Biochemist: An arginine juts from a helix of our target, a bacterial nucleotidyltransferase domain protein, beside a hydrophobic patch.

The target is: MKNKQIKNKKLKSLLPKIENRIRTTFGSKVLKIILFGSYARGDYNSESDVDIFVLINDNNLRKYRKDRVKIITEFLESNNLLLSIRIITADNFSTYKDVIPFYQNVMSQGITLYG

The starting nanobody, numbered sequentially, is: DVQLVESGGGLVQPGGSLRLSCAASGFTFSKYAMGWFRQAPGKEREFIGAIYWRKGKTFYAISEKGRFTISRDNSKNTLYLQMNSLRPEDTAVYYCAKGLEGGSKFEEDYEYWGQGTLVTVSS

Predicted structure:
């Protein structure tokens, strides 16, 4: 991952670990991991969470939700960094990518970490 | 049987304060993250904040930081929400929720919910 647009030095140094933890915990069905929100735009403040979009080729999200909570807890406790991980199925994304503003904004303003 | 019962809601003037309680039973309260959410009429349920099972670990929706404080008393199996500087837009039904072990800002990471307590902030 190239971090040329990421202004926050702490986050920039942690992004490879965040990306790796998500991929290794969620497994091989992860298609993309994208940083979005204020940290991607550069208008974050000290209270901003770190918004992460994860595209998964799996329609059964229940196991990923439990794993998501585990990852969030780890980075909050270890790094005082609050992650906000949104999990979107490939089917939902492909169906709505041209009409849902959130999906359009992630793709236009986000920073790809994996995929 | 897991039960979560919110109380302490009511009518309050703008600028006022309320403390909500959530009495929990049917699980080992001290081992789970707990969250507070609210739902105003005609709107989606909105995350307020969560508290992890280790004391001192809380996080809040950005819009609520500084006005709302979440705490828990593990000896009483009770979760609290202290709300200060209330505004008319805080009018909503407030829900407590039990996490899947940890918590997040997402509703789907919580498996049991209370019935809610209404808070009305008059303008």
């Amino acid at each position: 991952m190239k971090n040329k647009q990421i202004k926050n030095k702490k986050l920039k140094s942690l992004l490879p670990k965040i990306e790796n933890r998500i991929r290794t915990t969620f497994g091989s069905k992860v298609l993309k991991i994208i940083l979005f929100g204020s940290y991607a735009r550069g208008d974050y403040n000290s209270e901003s969470d770190v918004d992460i979009f994860v595209l998964i080729n799996d329609n059964n999200l229940r196991k990923y939700r439990k794993d998501r909570v585990k990852i969030i807890t780890e980075f909050l406790e270890s790094n005082n960094l609050l992650l906000s991980i949104r999990i979107i199925t490939a089917d939902n994304f492909s169906t709505y990518k041209d009409v849902i503003p959130f999906y359009q904004n992630v793709m236009s303003q986000g920073i790809t970490l994996y995929g | 049987d897991v039960q979560l019962v919110e109380s302490g809601g009511g009518l309050v003037q703008p600028g006022g304060s309320l403390r909500l309680s959530c009495a929990a039973s049917g699980f080992t309260f001290s081992k789970y993250a707990m969250g507070w959410f609210r739902q105003a009429p005609g709107k989606e349920r909105e995350f307020i904040g969560a508290i992890y099972w280790r004391k001192g670990k809380t996080f809040y929706a950005i819009s609520e930081k500084g006005r709302f404080t979440i705490s828990r008393d593990n000896s009483k199996n009770t979760l609290y929400l202290q709300m200060n500087s209330l505004r008319p837009e805080d009018t909503a039904v407030y829900y407590c929720a039990k996490g899947l072990e940890g918590g997040s800002k997402f509703e789907e990471d919580y498996e049991y919910w209370g019935q809610g307590t209404l808070v009305t902030v008059s303008s």

How do they meet?

Structural biologist: All structures and outcomes here are computed predictions, not laboratory measurements. That arginine, R68, pairs with binder E108 and D109. Also in CDR3, K105 bridges to target D49 and D51, and F106 lies against the target's S84–R86 strand. In CDR2, Y52 hydrogen-bonds to target T73, and R54 pairs with target E77. This is our first template, meaning the best design so far.

Biochemist: What do binder edits K31→N, G102→Y and E111→D do?

Structural biologist: Predicted affinity decreases. Of the original residues, only G102 even grazes the target, at V69 and T73. The variant has no reliable pose, so the cause is unclear.

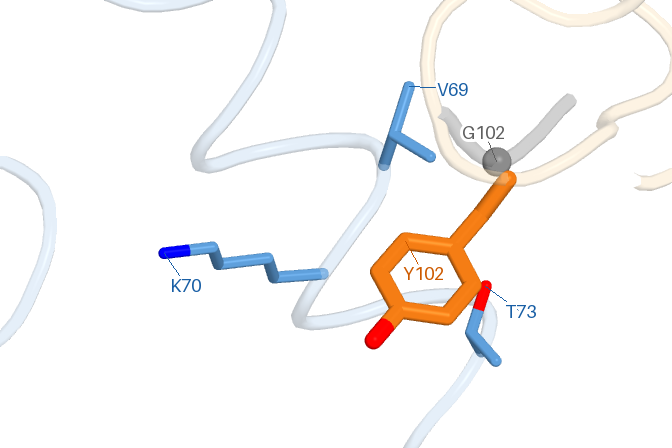
G102→Y near target V69, K70 and T73, with the old residue gray, the new orange and the target's blue. Dashes in these pictures mark polar contacts in a single prediction; the text counts only contacts that most of the models share.

Biochemist: And Y52→V, K57→M and D109→Q?

Structural biologist: They are expected to hurt badly. The pose is uncertain, but valine cannot keep the hydrogen bond to target T73, nor glutamine the salt bridge to R68.

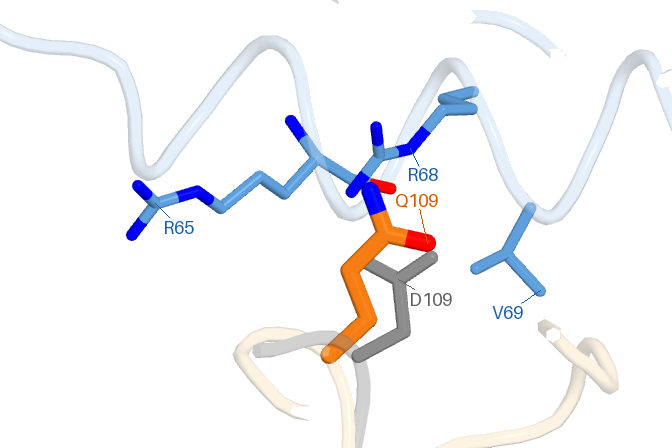
D109→Q, overlaid on the template's pose, near target R65, R68 and V69.

Biochemist: What about K57→I, G103→F and F106→Y?

Structural biologist: The modelled interaction gets weaker. F106 nestles between the target's R68 and strand, where an added hydroxyl may fit poorly, though no dependable pose confirms that.

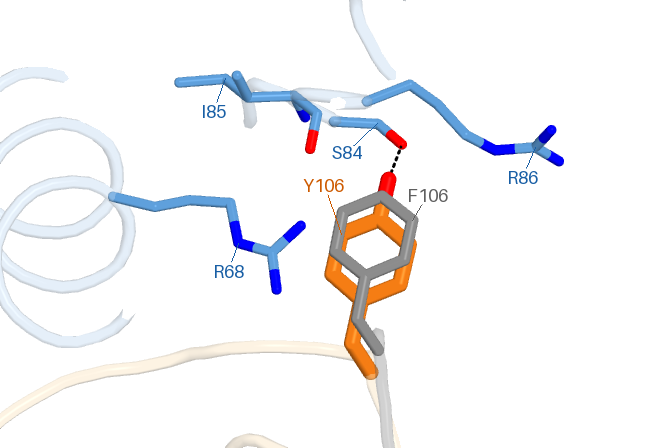
F106→Y beside target R68, S84, I85 and R86.

Biochemist: Y52→E with E108→T?

Structural biologist: Predicted affinity is far lower. The new contacts are unresolved, but threonine gives up a charge paired with target R68, while glutamate replaces a ring resting on target T73 and L76 and might repel nearby E77.

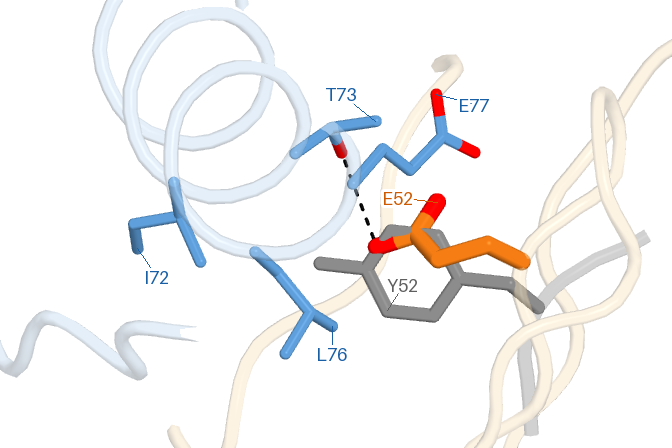
Y52→E among target I72, T73, L76 and E77.

Biochemist: Suppose G102→W accompanies F106→Y?

Structural biologist: That is predicted to diminish binding, with no trustworthy pose. Tyrosine again replaces the phenylalanine on the target's strand, but the bulky tryptophan could equally be responsible.

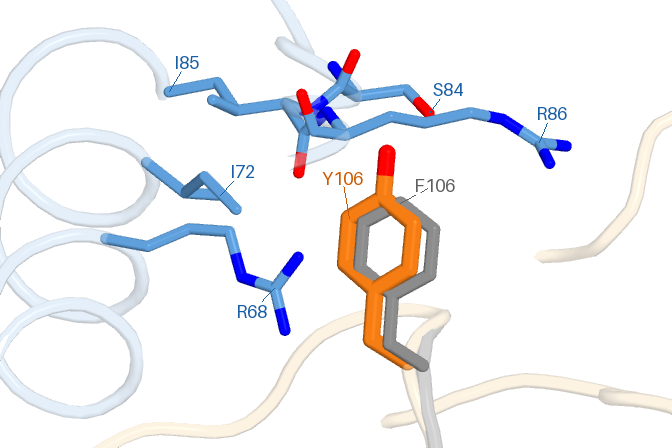
F106→Y, overlaid on the template's pose, near target R68, I72 and S84–R86.

Biochemist: How about W53→Y, E101→Y and E108→F?

Structural biologist: Predicted affinity decreases sharply. W53 and E101 only brush the target, whereas E108 meets its R65 and R68. Losing that acid is a plausible cause, although the variant cannot be placed reliably.

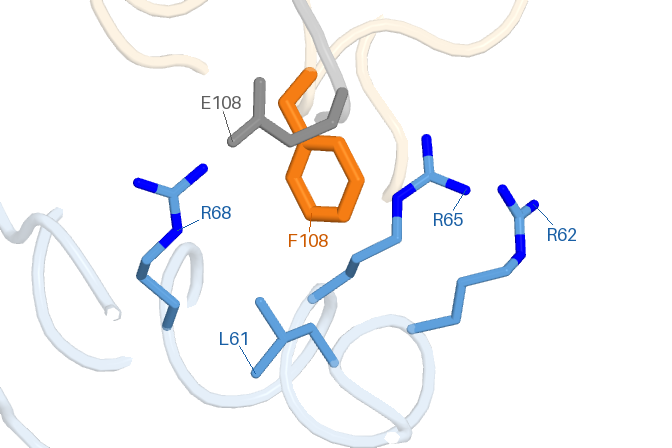
E108→F near target L61, R62, R65 and R68.

Biochemist: And G103→Y with E111→D?

Structural biologist: Predicted affinity increases, making this the template. Where glycine skims target V69 and I72, Y103 reaches target L82 and makes a backbone hydrogen bond to T73. D111 gains a salt bridge to target R65 that the longer glutamate lacks. Binder Y52 also moves its hydrogen bond from target T73 to E77. Either edit could supply the benefit.

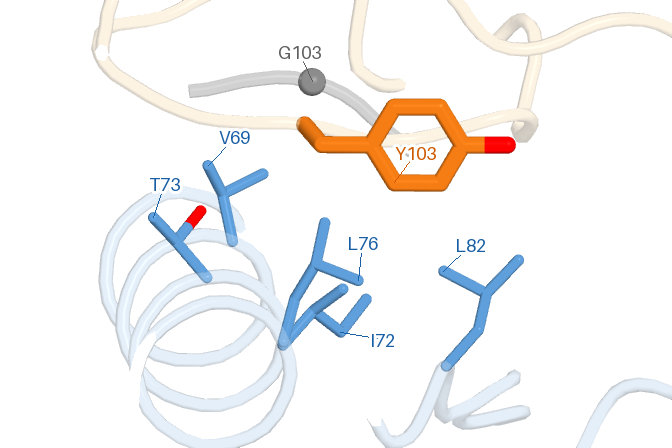
G103→Y among target V69, I72, T73, L76 and L82.

Biochemist: What of K57→S, G102→T and D111→G?

Structural biologist: The modelled interaction gets much weaker, and the pose becomes doubtful. Glycine forfeits the new bridge to target R65 and may loosen the loop.

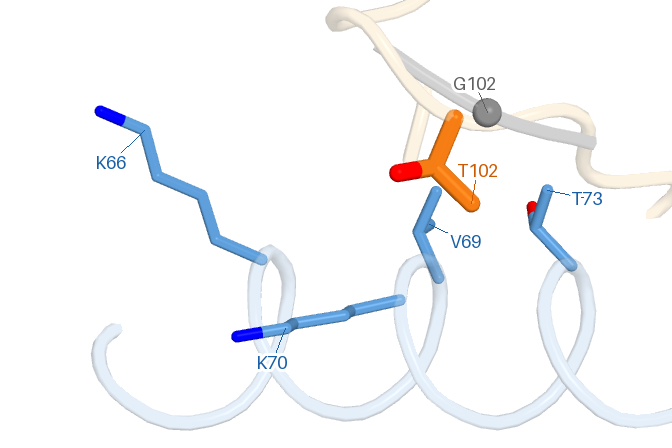
G102→T, overlaid on the template's pose, near target K66, V69, K70 and T73.

Biochemist: Y52→L, G102→F and Y103→P?

Structural biologist: Together they are expected to help, and all enter the template. F102 packs against target V69 and I72, plausibly covering hydrophobic surface that glycine cannot. P103 keeps the contact with target L82, while L52 loses the hydrogen bond to target E77 and merely grazes L76. The pose shifts: binder F59 meets target N80 and K105 bridges to target D51, but binder K65 leaves target E47.

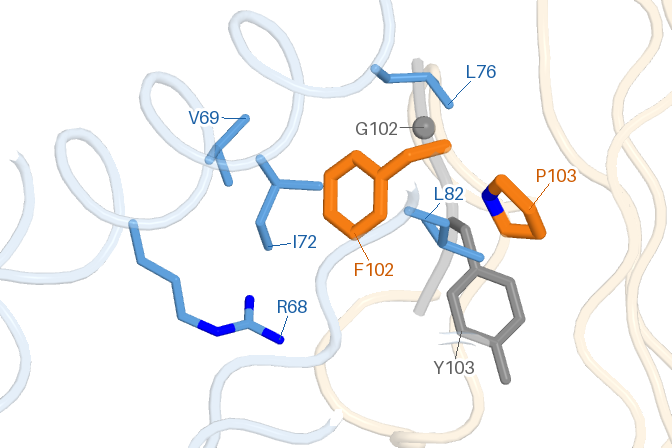
G102→F and Y103→P, with the old binder overlaid on the new pose, near target V69, I72 and L82.

Biochemist: What happens with F59→Y and F102→N?

Structural biologist: Predicted affinity is much lower. No clear pose emerges, but small, polar asparagine seems ill suited to target V69 and I72. The tyrosine may also disturb packing on target L76 and N80.

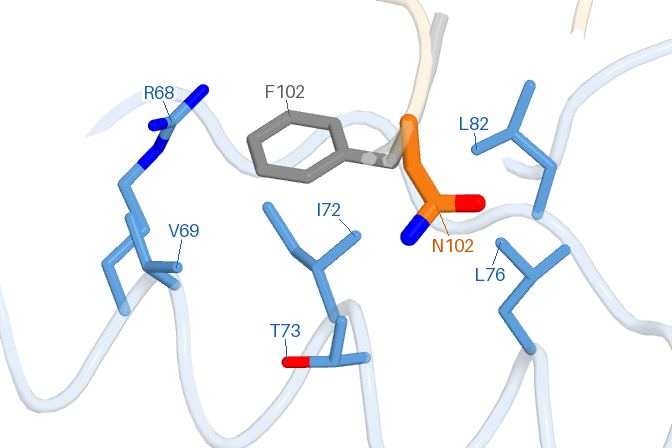
F102→N, overlaid on the template's pose, near target R68, V69 and I72.

Biochemist: And F102→I, P103→G and K105→V?

Structural biologist: They are predicted to diminish binding greatly. The geometry is unsettled, but the binder loses an aromatic ring, proline's rigidity and the charge pairing with target D49 and D51. Any of these could matter.

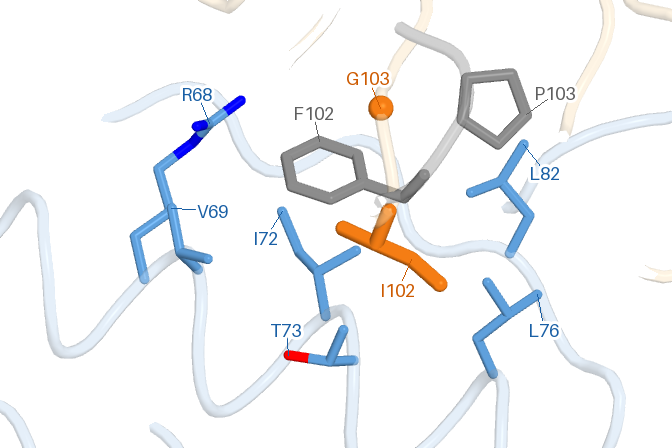
F102→I and P103→G, overlaid on the template's pose, near target V69, I72 and L82.

Biochemist: P103→Q with F106→R?

Structural biologist: The modelled interaction gets far weaker, leaving no credible pose. Polar side chains replace those resting on target L82, S84 and R86, and the new arginine may be repelled by target R68 and R86.

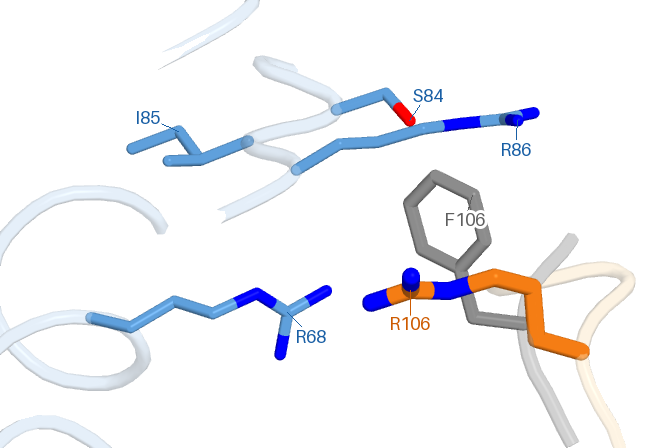
F106→R beside target R68, S84, I85 and R86.

Biochemist: How do R54→S and S104→R fare?

Structural biologist: They are expected to hurt considerably. The first removes the salt bridge to target E77; the second puts positive charge where serine brushes target R68. With the pose uncertain, repulsion is only an inference.

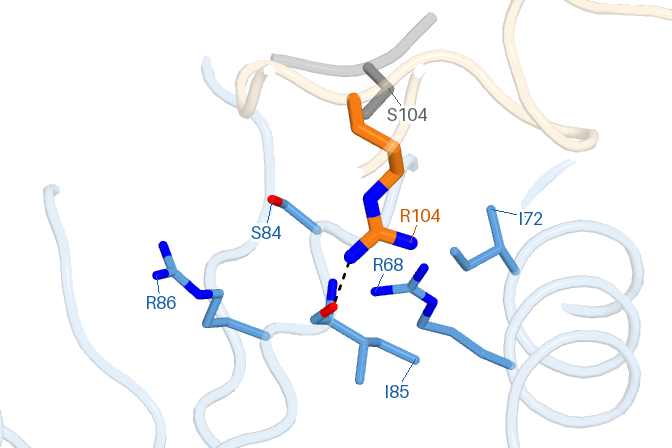
S104→R near target R68, I72 and S84–R86.

Biochemist: What about K57→I with F102→G?

Structural biologist: Predicted affinity decreases steeply. K57 hardly reaches target N80, so removing the ring from target V69 and I72 is the likelier cause, though the new contacts are unknown.

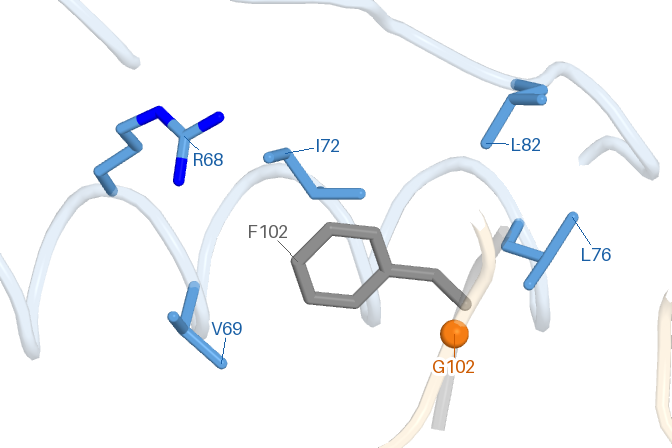
F102→G, overlaid on the template's pose, near target R68, V69 and I72.

Biochemist: And K57→I with F59→W?

Structural biologist: Predicted affinity is higher, so this becomes the template. The contacts don't readily explain it: neither new residue touches the target steadily, whereas F59 rests on its L76 and N80. Elsewhere, binder L100 gains packing against target V69.

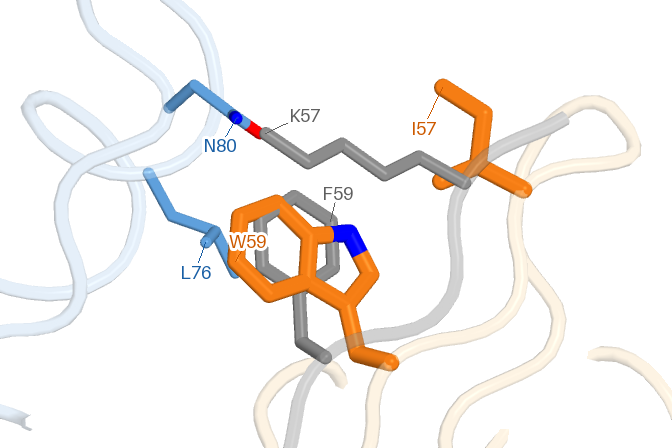
F59→W and K57→I with target L76 and N80.

Biochemist: L52→V with F102→Y?

Structural biologist: The modelled interaction gets much weaker. Y102 still covers target V69 and I72 and adds a hydrogen bond to R68, while V52 loses only a glancing contact with target L76. Burying the hydroxyl might be costly, or valine might reshape CDR2, but the contacts leave this unexplained.

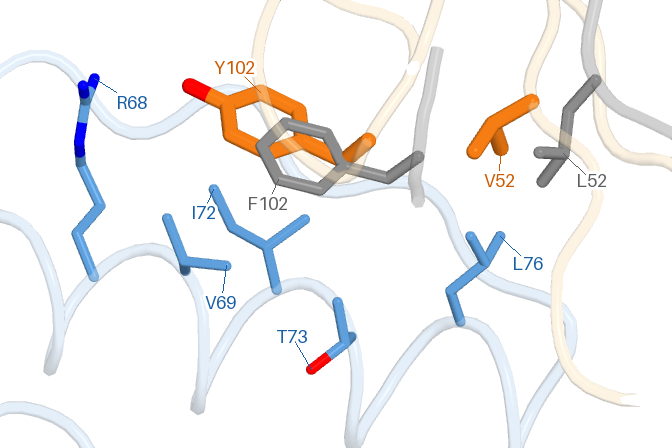
F102→Y and L52→V near target R68, V69, I72, T73 and L76.

Biochemist: Which design is best overall?

Structural biologist: The one carrying Y52→L, K57→I, F59→W, G102→F, G103→P and E111→D relative to the start. Its predicted affinity is far higher, and its interface is modelled with moderate confidence.

Its sequence is: DVQLVESGGGLVQPGGSLRLSCAASGFTFSKYAMGWFRQAPGKEREFIGAILWRKGITWYAISEKGRFTISRDNSKNTLYLQMNSLRPEDTAVYYCAKGLEFPSKFEEDYDYWGQGTLVTVSS

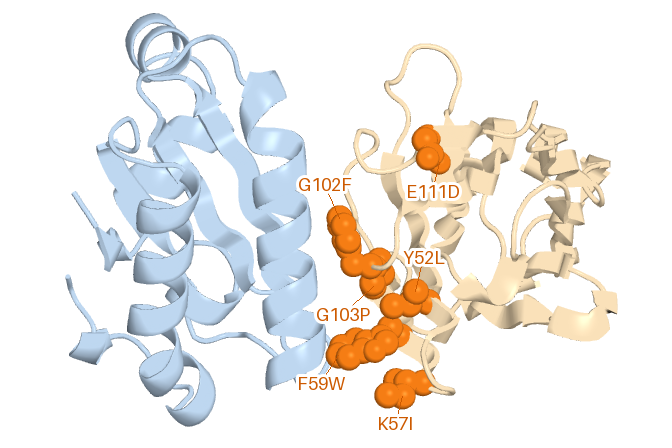
The final complex, with the target pale blue, the binder pale orange and side chains differing from the start as orange spheres.

Biochemist: So what does this target want from a binder?

Structural biologist: The predictions favor a hydrophobic CDR3 surface: L100 on target V69, F102 on target V69 and I72, P103 on target L82, and F106 against target S84 and R86. Complementary charges surround it, with binder R54 and K55 at target E77, K105 at target D49 and D51, and D109 at target R68.

Because the edits come in groups, individual preferences remain inferences. Still, the predictions favor keeping those charges and phenylalanine at binder positions 102 and 106. They disfavor shrinking or hydroxylating those rings, removing the binder's acids at 108 and 111, and placing arginine near target R68 and R86.